# Reviewing a nanobody against a bacterial HicB family protein

The target is a bacterial HicB family protein, and the sequence used here may cover only one of its domains. The binding site combines a helical surface with neighbouring strands, and mixes acidic and hydrophobic side chains. The binder is a 119-residue nanobody (VHH).

Target sequence: MDIQKLKVTIELWQKEKWIVARIPELDIVARGETIEKAKENLMEVVKIQFAEMREMGTFEDYLAECGFVVRDDVVEQYSDIIGFEKQVLQVA

Starting nanobody: QVQLQESGGGLVQAGGSLRLSCAASGSIFSIISMGWYRQAPGKLRELVAAIYSNGRTGYADSVKGRFTISRDNAKNTVYLQMNSLKAEDTAVYYCNALIKDDGFNNPYWGQGTQVTVSS

A model of the two together, with the target as the first chain:
């Protein structure tokens, strides 16, 4: 049975003219001139990598390294992002 | 900017062989993988074979034992040797490269080459 769904976070950042889209759980990063294009590019990379990892037999190991629990092709997340903070650090 | 150019498609009798080539050119930094995908009329595009930068390969079940992917790093070229071709192998074959450039993951696609297997 193949894994059908995976829950991930998409971070969106504005960097000059670019929108950067990142999936932190998978450490995959893409960019585009609009939010929609950045997310499209990101999802294309994901689709390619997952298809290739499946055919290479490395997909389940990769998901485990990313913090997912894979049992009988059912994917659960045993580590998840619970918050975001901005802090000012003293560096001098 | 990376460009991919496929070649080697054509018409072939069932049981025959073809060899596809895909030459990558342009500003090529770190290649993660190169691969072949195909799309038949009325069907979704599907992975056929891929080769990672470390040489590891993967194949769709429908082509295992018949198709072989290989790469010539000196020419930035990937090949697909297709043997024992069947009518169901008829499709447009697309070359793909996944390249990491300036910290970003970038997919590139060729324009496709037609493979037609007559029975």
């Amino acid at each position: 049975m193949d894994i059908q769904k995976l829950k991930v976070t998409i971070e969106l950042w504005q960097k000059e003219k670019w929108i950067v889209a990142r999936i932190p759980e998978l450490d995959i990063v893409a960019r585009g001139e609009t939010i929609e294009k950045a997310k499209e590019n990101l999802m294309e990379v994901v689709k390619i990598q997952f298809a290739e990892m499946r055919e290479m037999g490395t997909f389940e190991d990769y998901l485990a390294e990313c913090g997912f629990v894979v049992r009988d092709d059912v994917v659960e997340q045993y580590s998840d992002i619970i918050g975001f903070e901005k802090q000012v650090l003293q560096v001098a | 900017q990376v460009q991919l150019q496929e070649s080697g498609g054509g018409l072939v009798q069932a049981g025959g062989s073809l060899r596809l080539s895909c030459a990558a050119s342009g500003s090529i930094f770190s290649i993660i993988s190169m691969g072949w995908y195909r799309q038949a009329p009325g069907k979704l595009r599907e992975l056929v074979a891929a080769i990672y930068s470390n040489g590891r390969t993967g194949y769709a079940d429908s082509v295992k034992g018949r198709f072989t992917i290989s790469r010539d790093n000196a020419k930035n070229t990937v090949y697909l040797q297709m043997n024992s071709l069947k009518a169901e192998d008829t499709a447009v074959y697309y070359c793909n490269a996944l390249i990491k450039d300036d910290g970003f993951n970038n997919p590139y696609w060729g324009q496709g080459t037609q493979v037609t297997v007559s029975s």

All structures and binding outcomes here are computed predictions, with no affinity measurements behind them. Numbering runs sequentially along each chain and follows no antibody scheme.

In the starting model, binder S33 and Y37 hydrogen-bond to target E52, while binder L47 lies against target A51, E52 and E55. CDR2 covers target M56 and T58. CDR3 spans the target's helical E44, V45 and I48 and reaches the strands around V29. Each step makes one substitution in the running best, initially this design, and is compared with it.

## Step 1: G58Y

With G58Y in CDR2, the nanobody is far less likely to bind, by the model. The glycine only grazes target E55 and M56, and the tyrosine variant has no reliable bound pose from which to read contacts. There may be no room for a ring, or the backbone may need glycine's flexibility. The starting design remains the running best.

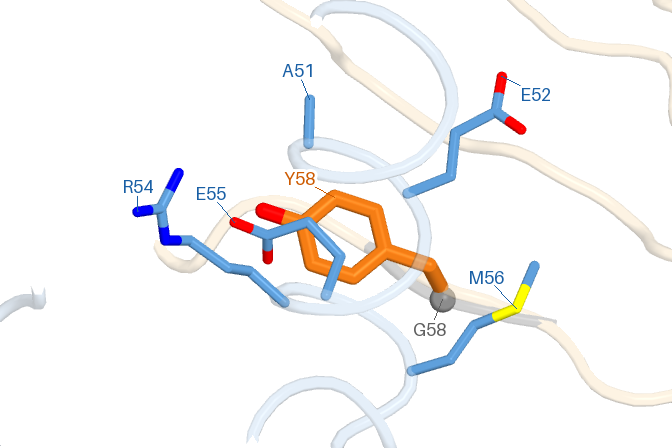
G58Y laid onto the earlier design's pose near target E52, E55 and M56, with the old side chain gray, the new one orange and target residues blue. The close-ups each come from a single predicted structure, whose polar contacts are dashed; the description keeps to bonds found in a majority of the models.

## Step 2: G58E

G58E also comes out far behind in the prediction. The light contact with target E55 and M56 again gives way to a complex the model cannot place with confidence. Repulsion from E55 could contribute, but neutral tyrosine fares poorly too, so the loss of glycine is the simpler shared explanation. G58 stays.

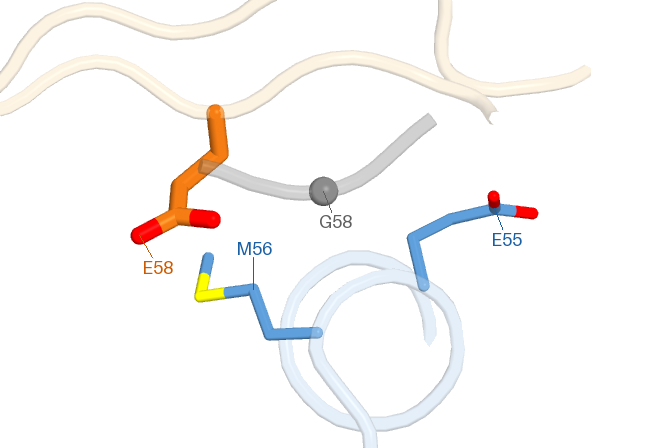
G58E beside target E55 and M56.

## Step 3: N106T

Predicted affinity rises with N106T in CDR3. Neither asparagine nor threonine holds a steady contact with the target, and the differences appear elsewhere. Binder Y52 gains packing against target M53, binder K100 hydrogen-bonds to the backbone of target D27, and binder N105 settles against target I28. A backbone hydrogen bond from binder A60 to target E55 is lost.

Threonine's branched side chain favors an extended backbone, so it may help shape the loop along the target strand, though this is an inference. The variant becomes the running best.

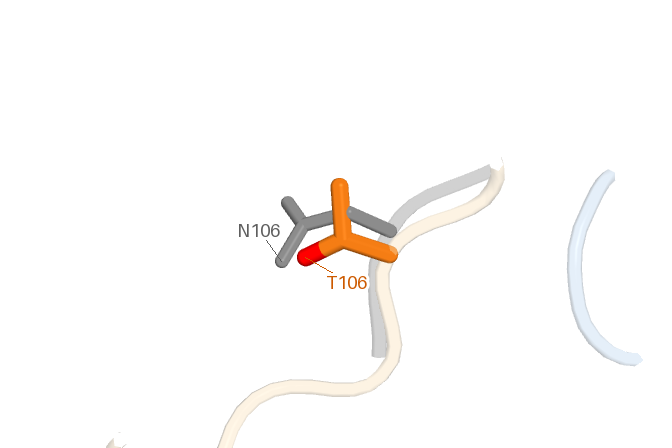
N106T, with no target residue close enough to be drawn.

## Step 4: R56G

R56G in CDR2 is predicted to be tolerated, with no clear gain or loss. Arginine hydrogen-bonds to the backbone of target M56 and rests on T58, whereas glycine merely brushes M56. Binder L98 also loses its packing against target Q49. The arginine's contacts therefore seem to contribute little on balance. The running best keeps R56.

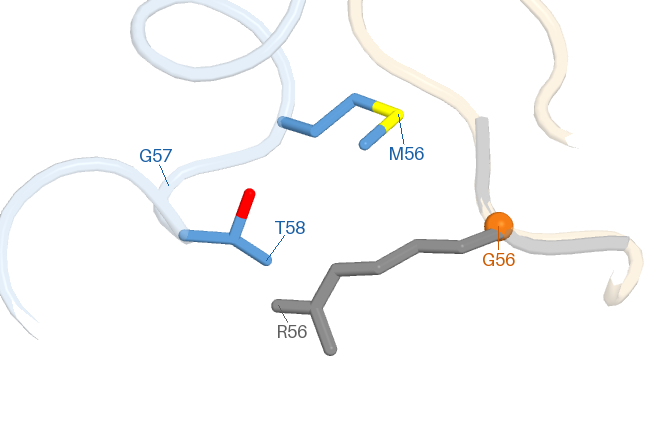
R56G near target M56, G57 and T58.

## Step 5: Y52L

The modelled interaction gets stronger with Y52L in CDR2. Tyrosine lies against target M53 and M56, while leucine keeps only M56, and the hydrogen bond from binder K100 to the target D27 backbone disappears. These losses do not explain the gain. Possibly a smaller, wholly nonpolar side chain fits the methionine more comfortably. Y52L joins N106T in the running best.

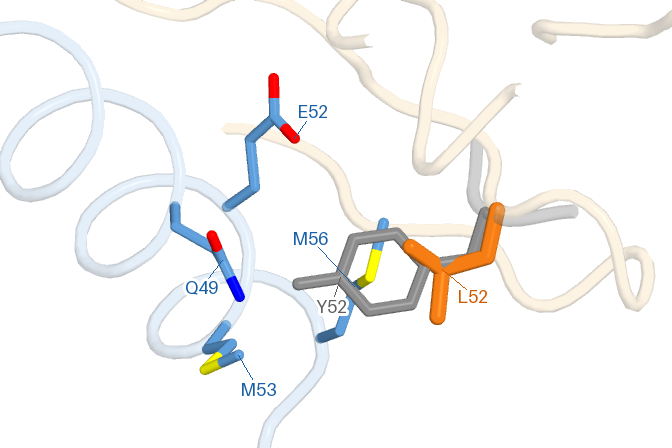
Y52L among target Q49, E52, M53 and M56.

## Step 6: G58F

G58F is predicted to be severely damaging. Where glycine sits lightly beside target E55 and M56, phenylalanine leaves no dependable pose. Removing tyrosine's hydroxyl evidently does not help. With acidic, polar aromatic and nonpolar aromatic replacements all far behind, limited space or a need for glycine's backbone geometry is the likely cause. The substitution is dropped.

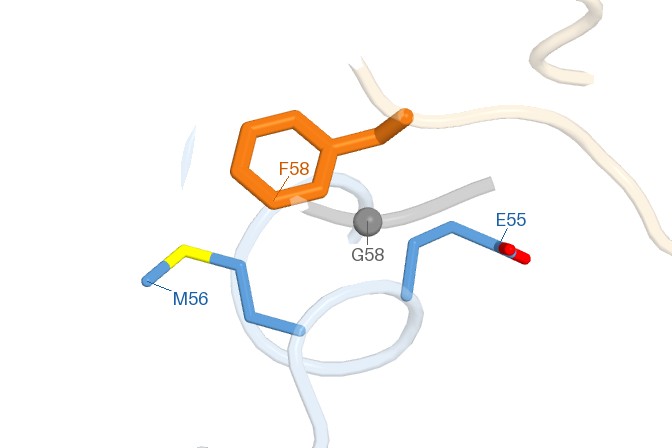
G58F next to target E55 and M56.

## Step 7: A50S

A50S in CDR2 lowers predicted affinity. Serine packs against target E52 as alanine does, but binder Y37 loses its hydrogen bond to that glutamate, and binder R56 comes off target T58. In return, binder A60 regains its backbone hydrogen bond to target E55, and the acidic binder D61 is no longer close to E55.

Those apparently helpful changes do not compensate. Even one added hydroxyl may disturb the close arrangement around E52, and A50 is retained.

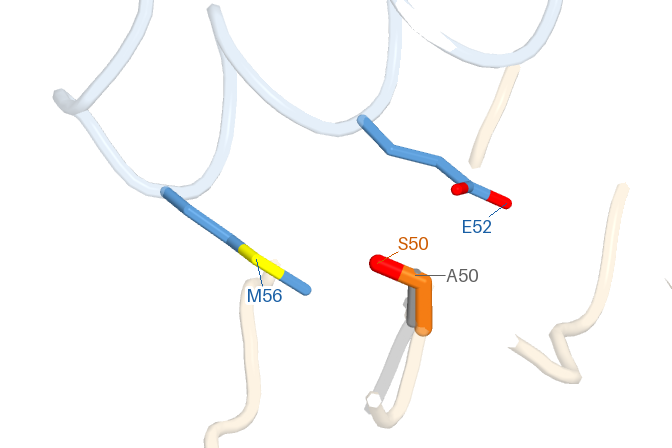
A50S with target E52 and M56.

## Step 8: Y59F

Y59F in CDR2 leaves predicted affinity about level. Both rings make only glancing contact with target E55, which suggests that the tyrosine hydroxyl does little for this interface. The running best is unchanged.

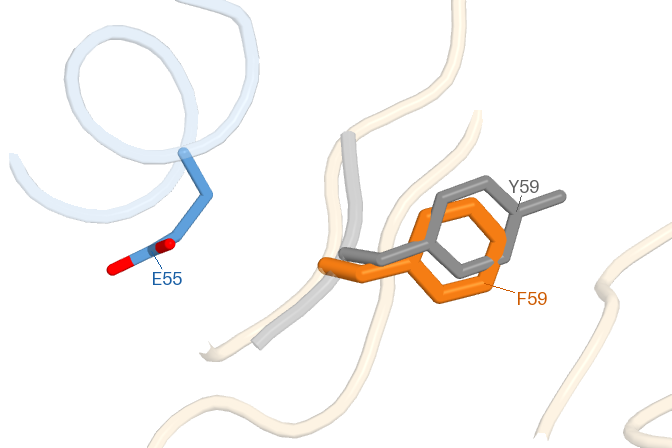
Y59F near target E55.

## Step 9: F104Y

F104Y in CDR3 comes out neither ahead nor behind in the prediction. Either ring lies across target V20, V29, A30 and R31 on the strands. The aromatic face appears to supply the packing, while the added hydroxyl finds no steady hydrogen-bond partner on the target. F104 stays.

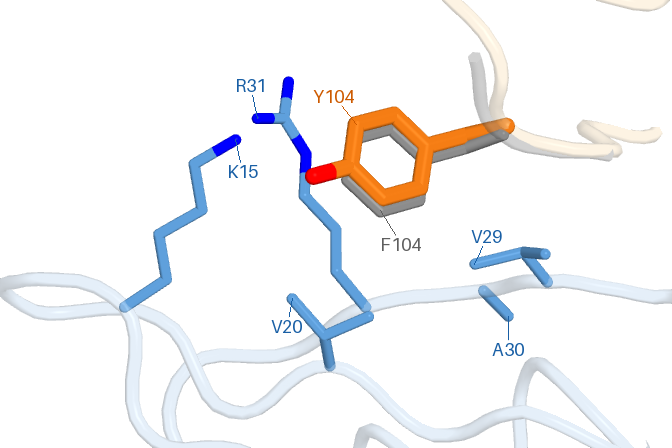
F104Y with target K15, V20, V29, A30 and R31.

## Step 10: A50Y

The modelled interaction becomes much weaker with A50Y. Alanine's methyl group sits directly against target E52, and with tyrosine in its place the model finds no convincing pose. Taken with A50S, this suggests a snug position that accepts a small polar addition poorly and a large ring even less well. Alanine is kept.

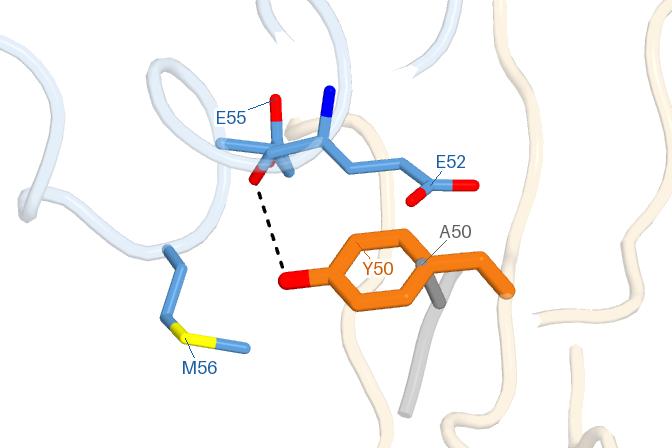
A50Y beside target E52, E55 and M56.

## Step 11: Y59H

With Y59H, the nanobody is about as likely to bind as before, by the model. Histidine, like tyrosine, only skims target E55. A smaller, more polar ring makes as little difference as phenylalanine does, consistent with a position at the margin of the interface. The running best retains Y59.

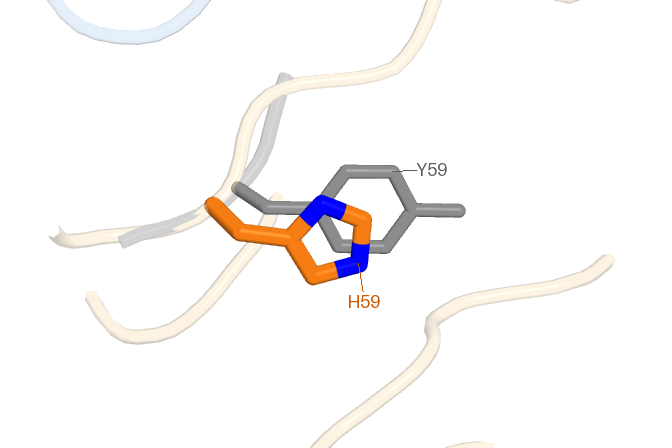
Y59H, with no target residue near enough to appear.

## Step 12: K100R

K100R in CDR3 comes out ahead in the prediction. Lysine scarcely reaches target D27 in the running best, whereas arginine forms a salt bridge with its side chain and a hydrogen bond to its backbone. Both residues are positive, so the advantage probably comes from arginine's longer reach and its several hydrogen-bond donors. K100R is carried forward with Y52L and N106T.

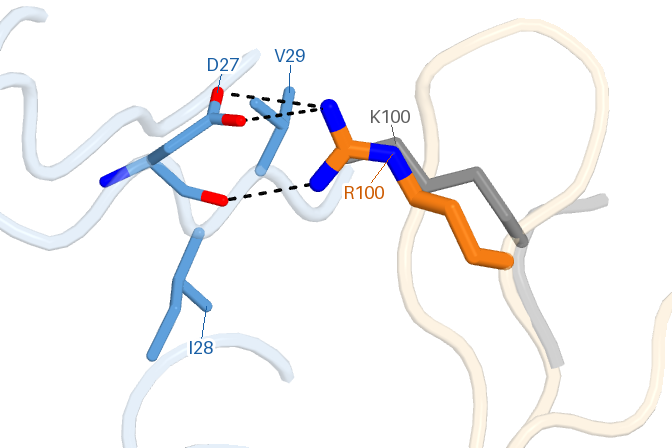
K100R alongside target D27, I28 and V29.

## Step 13: N96Y

Predicted affinity falls sharply with N96Y in CDR3. Asparagine has only faint contact with target I48 and E52, while tyrosine packs against both and hydrogen-bonds to E52. Binder L98 gains contact with target V45, and binder R56 trades its packing on target T58 for M56.

However, binder Y37 loses its hydrogen bond to E52, and binder A50 loses its packing there. The new ring seems to gain its contacts by displacing the glutamate's existing partners. N96 stays in the running best.

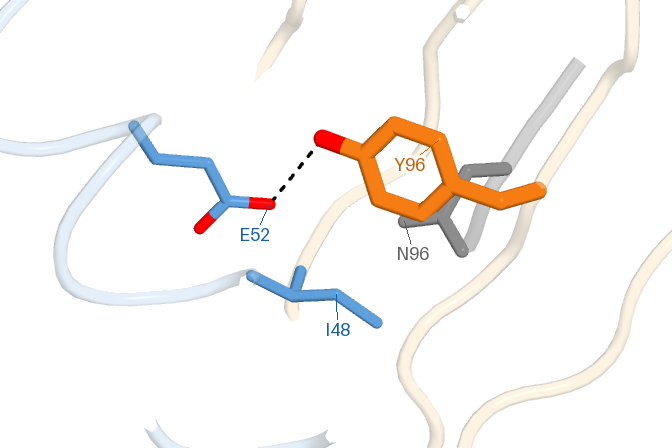
N96Y with target I48 and E52.

## Step 14: P107S

The modelled interaction holds roughly steady with P107S in CDR3. Proline rests on target E44, V45 and I48, but serine keeps only E44. Binder N96 and L98 both pick up packing against I48, which may offset the lost nonpolar contact. The substitution is not adopted.

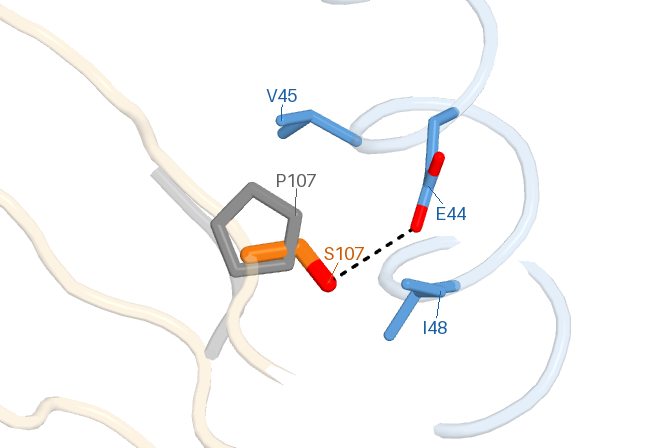
P107S near target E44, V45 and I48.

## Step 15: T106V

T106V in CDR3 makes no clear difference to predicted affinity. Threonine now just brushes target V45, valine has no steady target contact, and binder P107 loses its packing on V45. Valine has threonine's branched shape without its hydroxyl, so the result fits the idea that shape matters more than polarity here. T106 is retained.

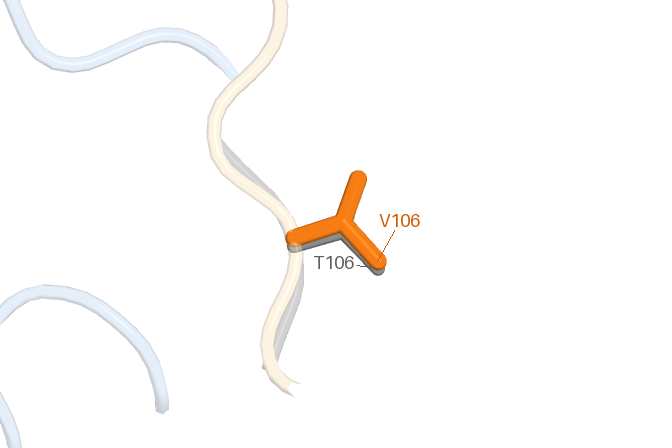
T106V, with no target residue within drawing range.

## Step 16: F104Y

F104Y, now made with R100 present, is again predicted to be tolerated without benefit. Tyrosine preserves phenylalanine's contacts with target V20, V29, A30 and R31. The nearby salt bridge does not appear to make the hydroxyl any more useful, and the running best keeps F104.

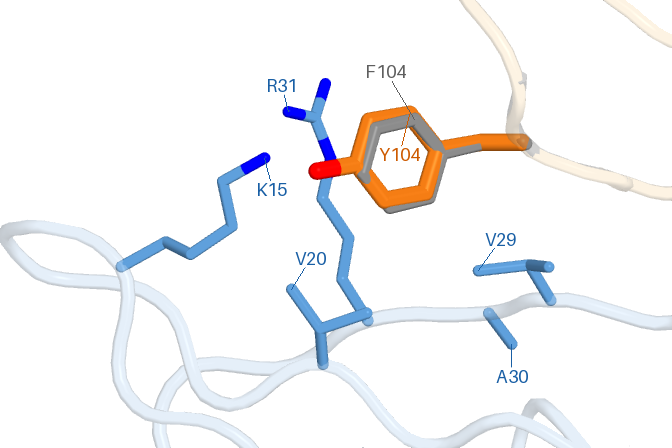
F104Y against target V20, V29, A30 and R31, with K15 also shown.

## The design with Y52L, K100R and N106T

The best design overall carries Y52L, K100R and N106T. It comes out far ahead of the starting nanobody in the prediction, although confidence in its modelled interface is only moderate.

Final nanobody: QVQLQESGGGLVQAGGSLRLSCAASGSIFSIISMGWYRQAPGKLRELVAAILSNGRTGYADSVKGRFTISRDNAKNTVYLQMNSLKAEDTAVYYCNALIRDDGFNTPYWGQGTQVTVSS

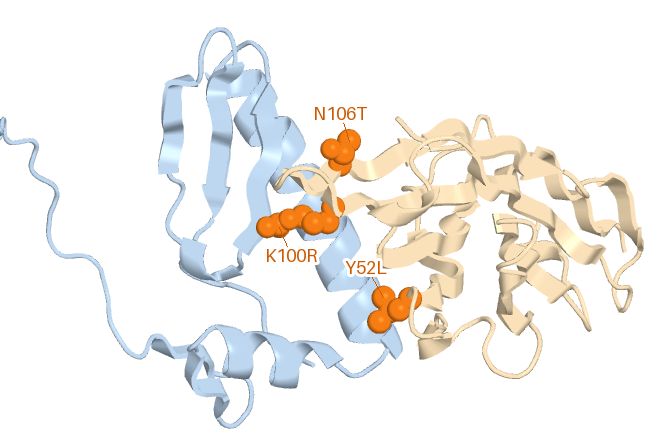
The whole final complex, with the target pale blue, the binder pale orange and side chains that differ from the start shown as orange spheres.

## What this target wants from a binder

On the helical surface, the predictions favor preserving the arrangement around target E52: hydrogen bonds from binder S33 and Y37, and packing from L47 and a small, nonpolar A50. Both A50S and N96Y lose the Y37 bond and fall behind, although neither isolates its contribution. Leucine is preferred to tyrosine at binder position 52, against target M56. Binder P107 and W109 cover target I48, and W109 also hydrogen-bonds to target E44, though W109, like S33, Y37 and L47, is not varied here.

On the strands, the model favors arginine at binder position 100 to engage target D27. Phenylalanine and tyrosine serve equally at 104, over target V20 and V29 to R31, while binder N105 makes backbone hydrogen bonds with V29. A branched threonine or valine suits 106, apparently through loop shape.

Binder positions 56, 59 and 107 accept the replacements tried without a predicted gain. The predictions argue against replacing G58 with an aromatic or acidic residue, adding polarity or bulk at 50, and putting tyrosine at 96, where extra contacts come at the expense of those already holding target E52.